# An antibody Fv against the C-terminal region of a plant glutaredoxin

This site asks a binder to cover exposed hydrophobic side chains while satisfying the charged groups and backbone atoms among them. The target is a glutaredoxin domain-containing protein from Pentapetalae, and the site runs across helical surfaces into its C-terminal tail. Every structure shown here, and every gain, loss or lack of change, is a computed estimate and not a measurement.

Target sequence: MDLITSMVAERPVVIFSKSTCCLSHSMTTLIRSFGANPTIYELDEMTNGQPIESALLQMGCQPSVPAVFIGQKFIGGSKRVMSLHLRNELVPLLINARAIWI

Starting Fv: VH: EVKLQQSGAELVKPGASVKLSCTASGFSLTGILTHWVKQRPGQGLEWIGRILVATGYLKYDPKFQGKATITVDMYSNIAYLRLTSLTSEDTAVYYCGRIDKEDNSSLWGAGTTVTVSS VL: DIELTQSPSSVPVTLGESVSISCRSSTSLLNEFGNTFLYWFLQRPGQSPQLLIYYVSDRASGVSDRFSGSGSGTDFTLRISRVEAGDFGVYYCLQSLNDLLTFGSGTKLEIK

Predicted complex (target, then binder):
Amino acid sequence: MDLITSMVAERPVVIFSKSTCCLSHSMTTLIRSFGANPTIYELDEMTNGQPIESALLQMGCQPSVPAVFIGQKFIGGSKRVMSLHLRNELVPLLINARAIWI
Amino acid sequence: EVKLQQSGAELVKPGASVKLSCTASGFSLTGILTHWVKQRPGQGLEWIGRILVATGYLKYDPKFQGKATITVDMYSNIAYLRLTSLTSEDTAVYYCGRIDKEDNSSLWGAGTTVTVSS
Amino acid sequence: DIELTQSPSSVPVTLGESVSISCRSSTSLLNEFGNTFLYWFLQRPGQSPQLLIYYVSDRASGVSDRFSGSGSGTDFTLRISRVEAGDFGVYYCLQSLNDLLTFGSGTKLEIK
């Protein structure tokens, strides 16, 4: 307990991504537009990227990227995050996780 | 160098509207939460609402729903507070501000006094 | 909906003394992530508010260590050691639970 847990620890926002994935980069841009500073892991540029990707798939994240964690909690992929955004729930979520200021 | 400059005092009649401005220098309002706060003479601080214009986020205290309208012009870097149907209860100083993590501090304008008088 | 009640409403203080100011919330301010968003501001006469304390106990940049915040749940305290002339004014607590911000009722610190 585990590689994902250690990678998100003490980081208000973490995005698992691939350098070749346009949707992952769009999600990063969206999160940054809220004033957050996400920690980005580009799995295709990491030697241990395949074990991490397997763990994300086992958590039910399909496709494996983007995978977004806020306040060390798995939020979901792009569909879930966009749903929160469109319902005006993403700003308060980021604030409550101390990812952006009030 | 980093500052919020608020527009000058307003003397207005009951029933009118007024639009207050808050100009940011040294930083962009586009990506930050901008707050408006009211303070009546001799009274405490009241939060009106806040805006994050880059994302379309806007929230008002229910007490100001219908009274106040908060906007930001991203081109000019000016935040606005519009108050409508003015009454004597709207006589107050109005502050714009940010509570910004970057300096672990807050930045406020000097306030704009609105006086509603018949 | 959330009310913040400060006590005392006014306190006369001699320079060099220490003072504590209370802020009580009508409901717990602990959020779903285990975080509490309670802030303290000072407003000196004729001035804009100045942030002193964020996240219950963290001092804002440039704020003297004479200011310390503490508390949890519904009860919060600002302690000011060795009061100086620049400390006089009105102190407000502020909360931000449930996507709404509420200022406390205020505590005026005045020279004895």
């Amino acid at each position: 307990m585990d590689l994902i847990t250690s990678m998100v620890a003490e980081r208000p926002v973490v995005i698992f991504s691939k350098s070749t994935c346009c949707l992952s980069h769009s999600m990063t841009t969206l999160i940054r537009s809220f004033g957050a500073n996400p920690t980005i892991y580009e799995l295709d540029e990491m030697t241990n990227g395949q074990p991490i990707e397997s763990a994300l798939l086992q958590m039910g994240c399909q496709p494996s990227v983007p995978a977004v964690f806020i306040g060390q909690k798995f939020i979901g992929g792009s569909k879930r995050v966009m749903s929160l955004h469109l319902r005006n729930e993403l700003v308060p979520l980021l604030i409550n996780a101390r990812a952006i200021w009030i | 160098e980093v500052k919020l400059q608020q527009s000058g005092a307003e003397l207005v009649k009951p029933g009118a509207s007024v639009k207050l401005s808050c100009t940011a220098s040294g930083f962009s309002l586009t990506g930050i939460l901008t707050h408006w706060v009211k303070q009546r003479p001799g009274q405490g601080l009241e939060w009106i609402g806040r805006i994050l214009v880059a994302t379309g986020y806007l929230k008002y205290d229910p007490k100001f729903q219908g009274k106040a309208t908060i906007t930001v012009d991203m081109y000019s870097n000016i935040a606005y507070l519009r108050l409508t149907s003015l009454t004597s209860e709207d006589t107050a100083v109005y502050y714009c501000g940010r509570i910004d993590k970057e300096d672990n501090s807050s930045l406020w304008g000097a306030g704009t006094t609105v006086t509603v008088s018949s | 909906d959330i009310e913040l009640t400060q006590s005392p409403s006014s306190v006369p203080v001699t320079l060099g003394e220490s003072v504590s100011i209370s802020c009580r919330s009508s409901t717990s301010l602990l959020n779903e992530f285990g975080n509490t968003f309670l802030y303290w501001f000072l407003q000196r006469p004729g001035q804009s508010p100045q942030l002193l304390i964020y996240y219950v106990s963290d001092r804002a940049s440039g704020v003297s260590d004479r200011f310390s915040g503490s508390g949890s749940g519904t009860d919060f305290t600002l302690r000011i050691s060795r009061v100086e002339a620049g400390d006089f004014g009105v102190y407000y607590c502020l909360q931000s639970l449930n996507d709404l911000l509420t200022f406390g009722s205020g505590t005026k610190l005045e020279i004895k």

Numbering is sequential along each chain and follows no antibody scheme. Binder residues carry a VH or VL label, and unlabelled residues belong to the target. Each candidate is made from, and compared with, the working design, meaning the best so far.

## The helical surfaces and their borders

VH Gly31Arg, in CDR-H1, is predicted to strengthen binding. Glycine only grazes Ser33, Phe34 and Gly35, whereas arginine rests against Ser33, as VH Thr55 now does too. The longer side chain probably extends coverage of this helix end. The replacement enters the working design.

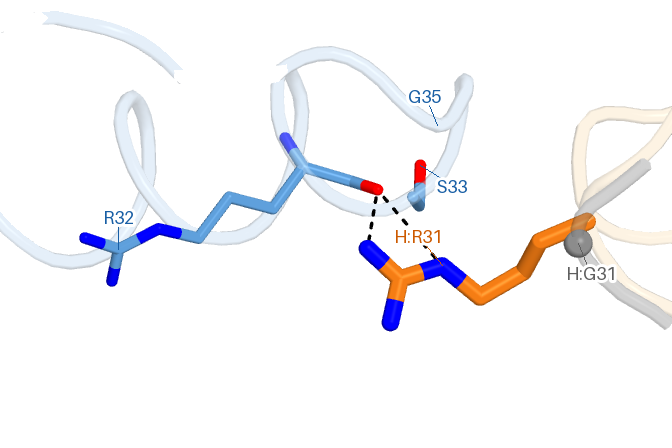
VH Gly31Arg beside target Arg32, Ser33 and Gly35, with the old side chain gray, the new one orange and target residues blue. In every panel, a dashed line is a polar contact in that particular model; the text follows the consensus of the predictions, so the two can differ.

The pair VL Asn35His and VL Asp99Phe ranks lower and is dropped. In CDR-L1, histidine lies against Ala97 and Arg98 but lacks asparagine's hydrogen bond to the Asn96 backbone. In CDR-L3, phenylalanine meets Pro92 just as aspartate does. The lost bond is a plausible cost, although neither replacement is tested alone.

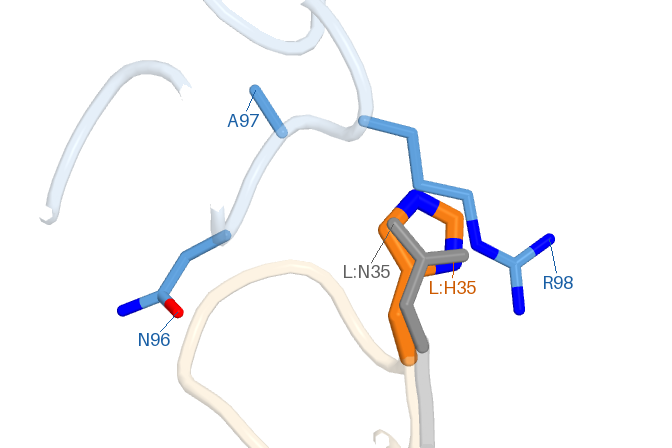
VL Asn35His with target Asn96, Ala97 and Arg98.

VH Leu33Tyr is predicted to be very harmful. This CDR-H1 leucine sits among Val91, Ile95 and Ile102, and tyrosine loses Ile95. A rigid ring with a polar tip may fit poorly between these aliphatic side chains, so leucine stays.

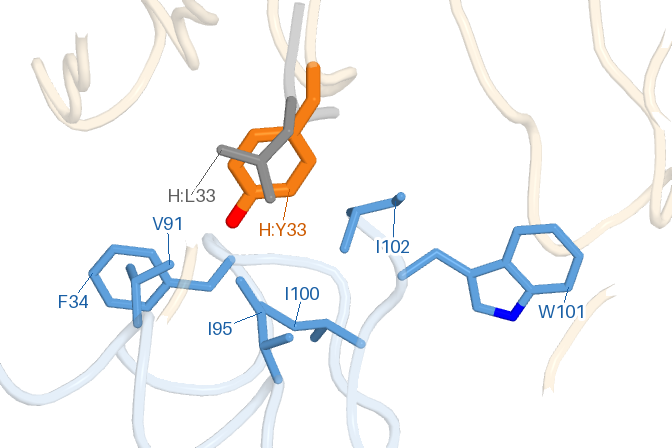
VH Leu33Tyr among target Phe34, Val91, Ile95 and Ile102.

With VH Leu52Ile, in CDR-H2, the Fv is predicted to bind much more weakly. Leucine lies against Phe34, while isoleucine contacts Val91 instead. VH Leu33 also loses Val91 and Ile95, and VH Arg31 loses Ser33. Since the two side chains are isomers, the likely problem is shape, with branching nearer the backbone disturbing the surrounding fit. Leucine is retained.

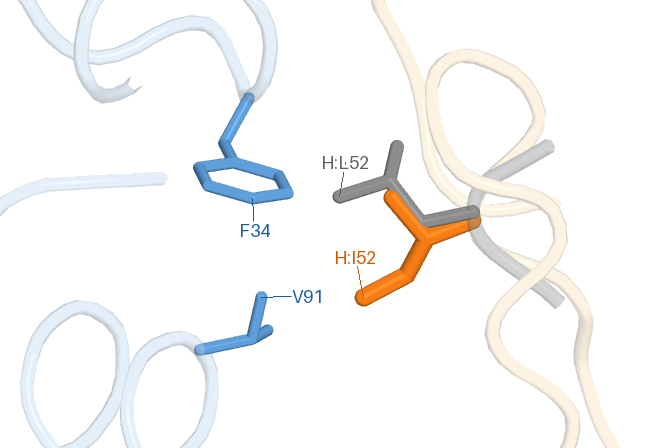
VH Leu52Ile with target Phe34 and Val91.

## The tail and the surface under CDR-L1

VH Asp100Asn, in CDR-H3, is predicted to be harmless but brings no gain, and is not adopted. Asparagine keeps the contact with Trp101 and gives up Ile102. The negative charge appears dispensable when a polar group of similar size takes its place.

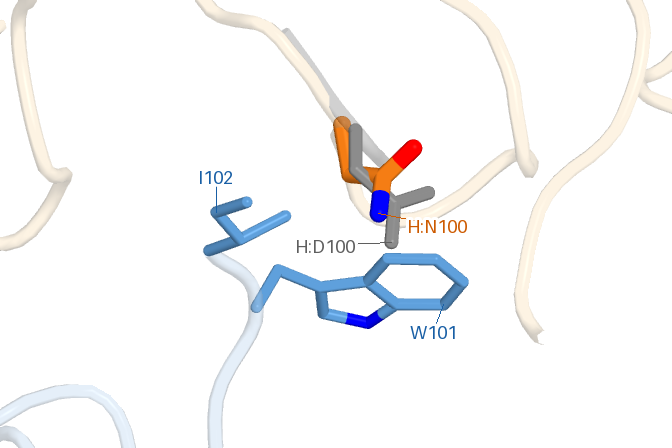
VH Asp100Asn with target Trp101 and Ile102.

VL Phe33Tyr ranks about level with the working design. Both rings cover Gly71, Asn96 and Ala97, but tyrosine loses Lys73 and Leu93, and VL Asn31 loses its hydrogen bond to the Asn96 backbone. The shared ring may preserve enough packing to absorb these changes. Phenylalanine remains.

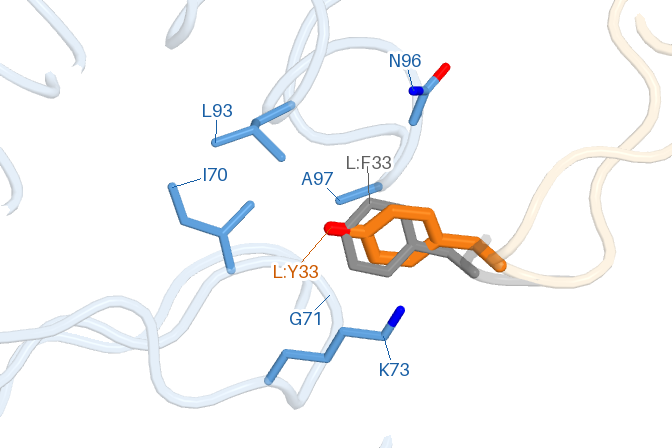
VL Phe33Tyr with target Gly71, Lys73, Leu93, Asn96 and Ala97.

The charge reversal VH Glu102Lys is predicted to leave binding essentially unchanged. Glutamate touches Trp101, whereas lysine has no lasting partner on the target. This CDR-H3 position seems to contribute little, and the candidate is set aside.

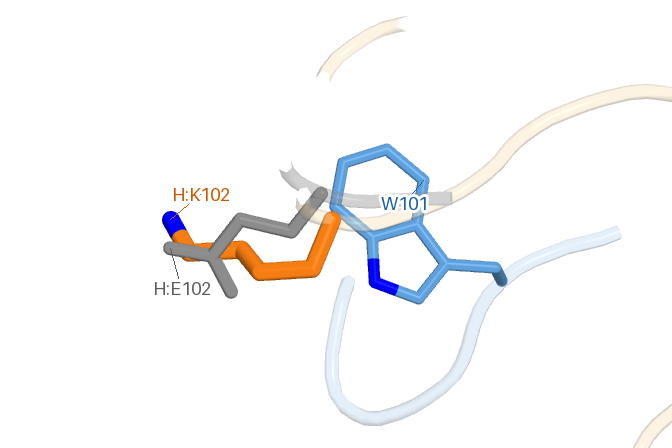
VH Glu102Lys near target Trp101.

VH Asn104Lys, also in CDR-H3, is predicted to boost binding and is carried forward. Neither side chain holds a steady contact with the target. Elsewhere, VH Asp100 gains a hydrogen bond to the Ile102 backbone and VL Ser96 meets Ile102, while VH His35 loses its packing there. The effect may be indirect, through the way the loop seats the tail.

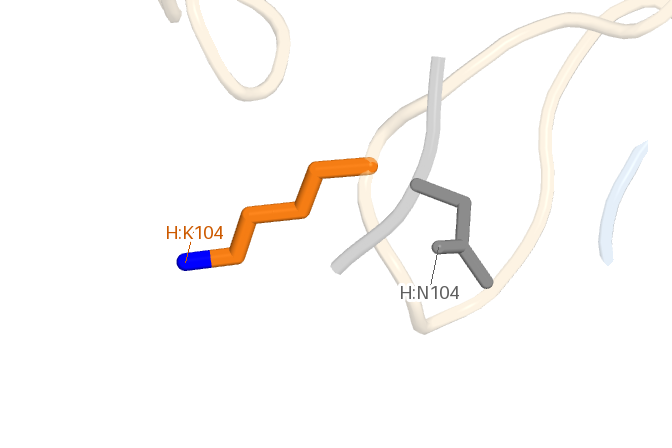
VH Asn104Lys, with no target residue close enough to draw.

## The loops around Trp101 and Ile102

VH Val53Ala is predicted to be neutral and is not kept. Neither residue engages the target at this CDR-H2 position. Trp101 trades VH Asp100 and VH Glu102 for VH Ile99 and VH Lys101, and the VH Asp100 hydrogen bond disappears. The tail evidently can change partners at little predicted cost.

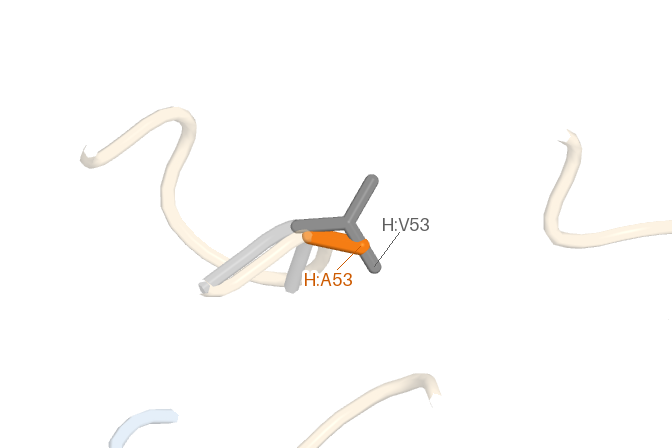
VH Val53Ala, with no target residue near enough to be shown.

Together, VH Arg50Phe and VH Ile99Thr leave the ranking about the same. In CDR-H2, phenylalanine packs against Ile102, which arginine only brushes. In CDR-H3, threonine contacts Trp101 in place of isoleucine's Ile102, while VH Leu33 loses Val91 and Ile95. Gains and losses may cancel, and neither replacement is adopted.

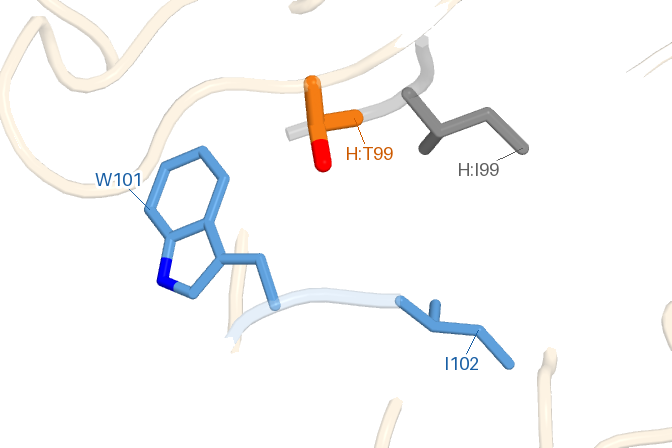
VH Ile99Thr with target Trp101 and Ile102, the old binder laid onto the new pose.

VH Arg50Pro combined with VL Leu101Phe ranks far lower and is discarded. The CDR-L3 phenylalanine makes fuller contact with Ile102 than leucine does, but proline has no steady target contact. VH Leu33 loses Val91, and VH Asp100 loses the tail. Proline may distort the start of CDR-H2, or the ring may crowd Ile102, and this candidate cannot separate the two.

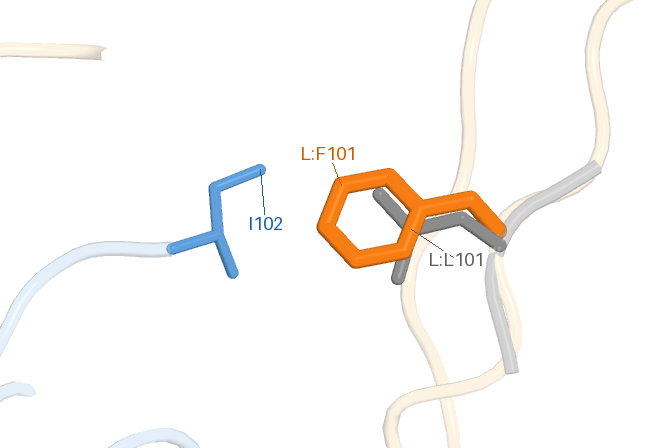
VL Leu101Phe with target Ile102.

VH Asp100Ser is predicted to diminish binding, so aspartate stays. Serine scarcely reaches Trp101 and lacks the hydrogen bond to the Ile102 backbone, although VH Lys101 gains one to the Arg98 backbone. Given that asparagine is tolerated, serine may simply be too short. The lost bond is an incomplete explanation, because VH Val53Ala loses it without penalty.

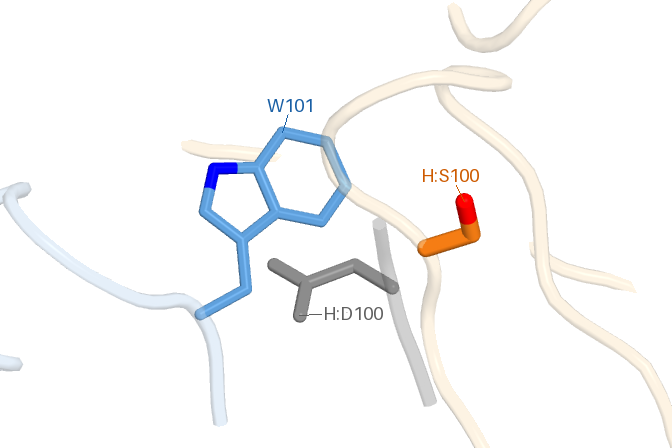
VH Asp100Ser with target Trp101, the old binder laid onto the new pose.

## From the last helix to Arg98 and the tail

VL Phe37Tyr, in CDR-L1, is predicted to be harmless, with no clear benefit, and is not retained. Tyrosine keeps the packing against Ile95, Asn96 and Arg98, loses Ile102, and adds hydrogen bonds to the Ile95 and Arg98 backbone. These bonds may only repay the cost of removing water from the hydroxyl.

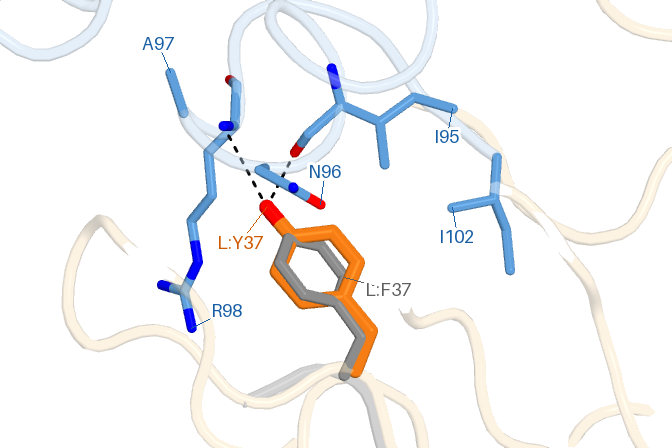
VL Phe37Tyr with target Ile95, Asn96, Arg98 and Ile102.

The candidate carrying VH Leu33Ser and VL Phe33Ile is predicted to bind far more weakly. Serine gives up Val91 and Ile95 and hardly reaches Ile102. Isoleucine keeps Gly71, Asn96 and Ala97 but loses Ile70, Lys73 and Leu93. Both reduce hydrophobic coverage, which probably explains the decline, though their shares are unknown. Both are dropped.

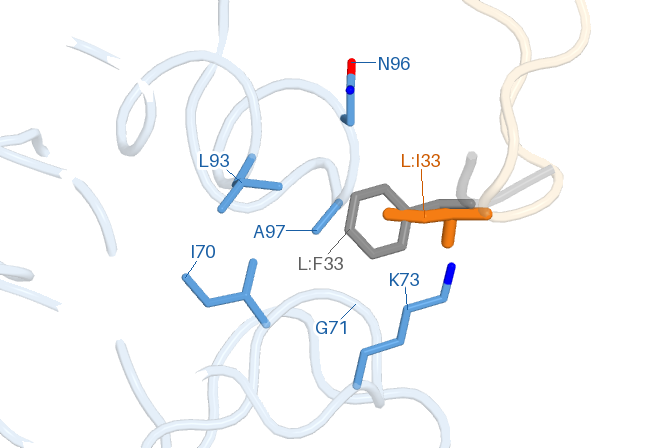
VL Phe33Ile with target Ile70, Gly71, Lys73, Leu93, Asn96 and Ala97.

VH Tyr57Arg together with VL Ser96Asp is predicted to be very harmful and is rejected. In the working design, the CDR-H2 tyrosine covers Asn88 and Val91, and the CDR-L3 serine touches Ile102. The candidate cannot be placed reliably on the target, so its contacts are unknown. Charges beside these hydrophobic residues could be costly, but that remains conjecture.

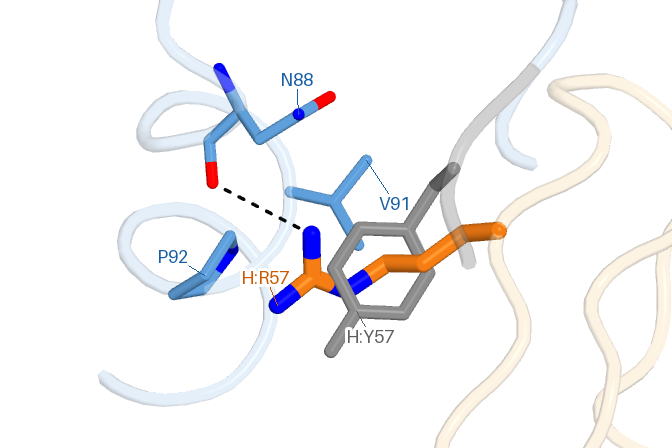
VH Tyr57Arg with target Asn88, Val91 and Pro92.

VH Ile99Phe paired with VL Phe37Asp is predicted to strengthen binding. The new phenylalanine spans Trp101 and Ile102, where isoleucine contacts only Ile102. Aspartate exchanges the old ring's broad packing for a salt bridge with Arg98. VL Thr36 gains a backbone hydrogen bond to Arg98, and VH Lys101 and VL Leu51 meet Trp101, while VH Asp100 releases the tail and VH Leu33 loses Ile95. Aromatic packing and charge pairing could each help, but neither is isolated. Both replacements are kept.

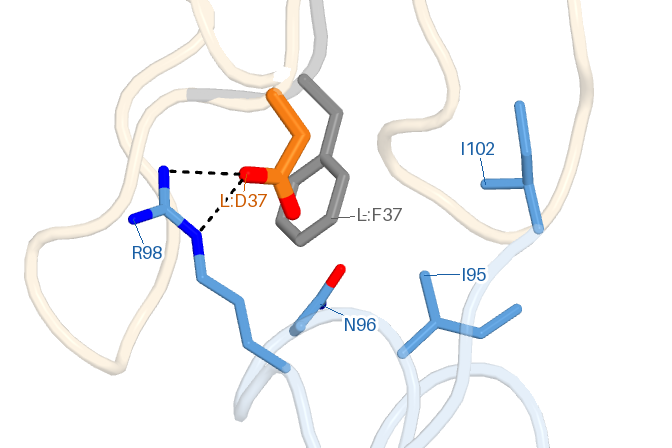
VL Phe37Asp with target Ile95, Asn96, Arg98 and Ile102.

## The interface as a whole

The best design overall carries VH Gly31Arg, VH Ile99Phe, VH Asn104Lys and VL Phe37Asp. It ranks far higher than the starting Fv, and its interface is modelled with confidence. In this complex, VH Lys104 also reaches Trp101.

Final Fv: VH: EVKLQQSGAELVKPGASVKLSCTASGFSLTRILTHWVKQRPGQGLEWIGRILVATGYLKYDPKFQGKATITVDMYSNIAYLRLTSLTSEDTAVYYCGRFDKEDKSSLWGAGTTVTVSS VL: DIELTQSPSSVPVTLGESVSISCRSSTSLLNEFGNTDLYWFLQRPGQSPQLLIYYVSDRASGVSDRFSGSGSGTDFTLRISRVEAGDFGVYYCLQSLNDLLTFGSGTKLEIK

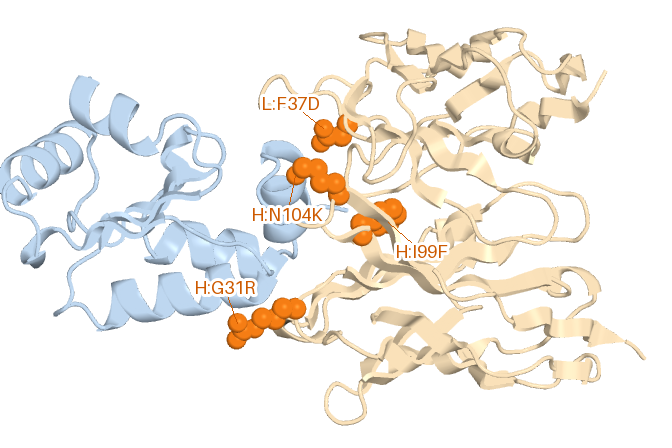
The whole final complex, with the target pale blue, the binder pale orange and side chains that differ from the start as orange spheres.

On the helical surfaces, the predictions favor closely fitted hydrophobic side chains: VH Leu33 against Val91 and Ile102, VH Leu52 against Phe34, and VH Tyr57 over Asn88 and Val91. VH Arg31 extends this coverage to Ser33. The patch around Gly71 and Ala97 accepts either aromatic ring tried at VL 33, while VL Asn31 and VL Asn35 supply hydrogen bonds to the Asn96 backbone.

At the tail, the predictions favor VH Phe99 across Trp101 and Ile102 in combination with VL Asp37 opposite Arg98. They also favor lysine at VH 104, with VH His35 bonding to the Ile102 backbone. VH 53 and VH 102 appear permissive.

The clearest replacements to avoid are tyrosine at VH 33, isoleucine at VH 52 and serine at VH 100. The predictions also disfavor the pairs that remove the VL Asn35 hydrogen bond, put proline at VH 50, shrink VH 33 and VL 33, or add charges at VH 57 and VL 96, although no single member of these pairs can be blamed.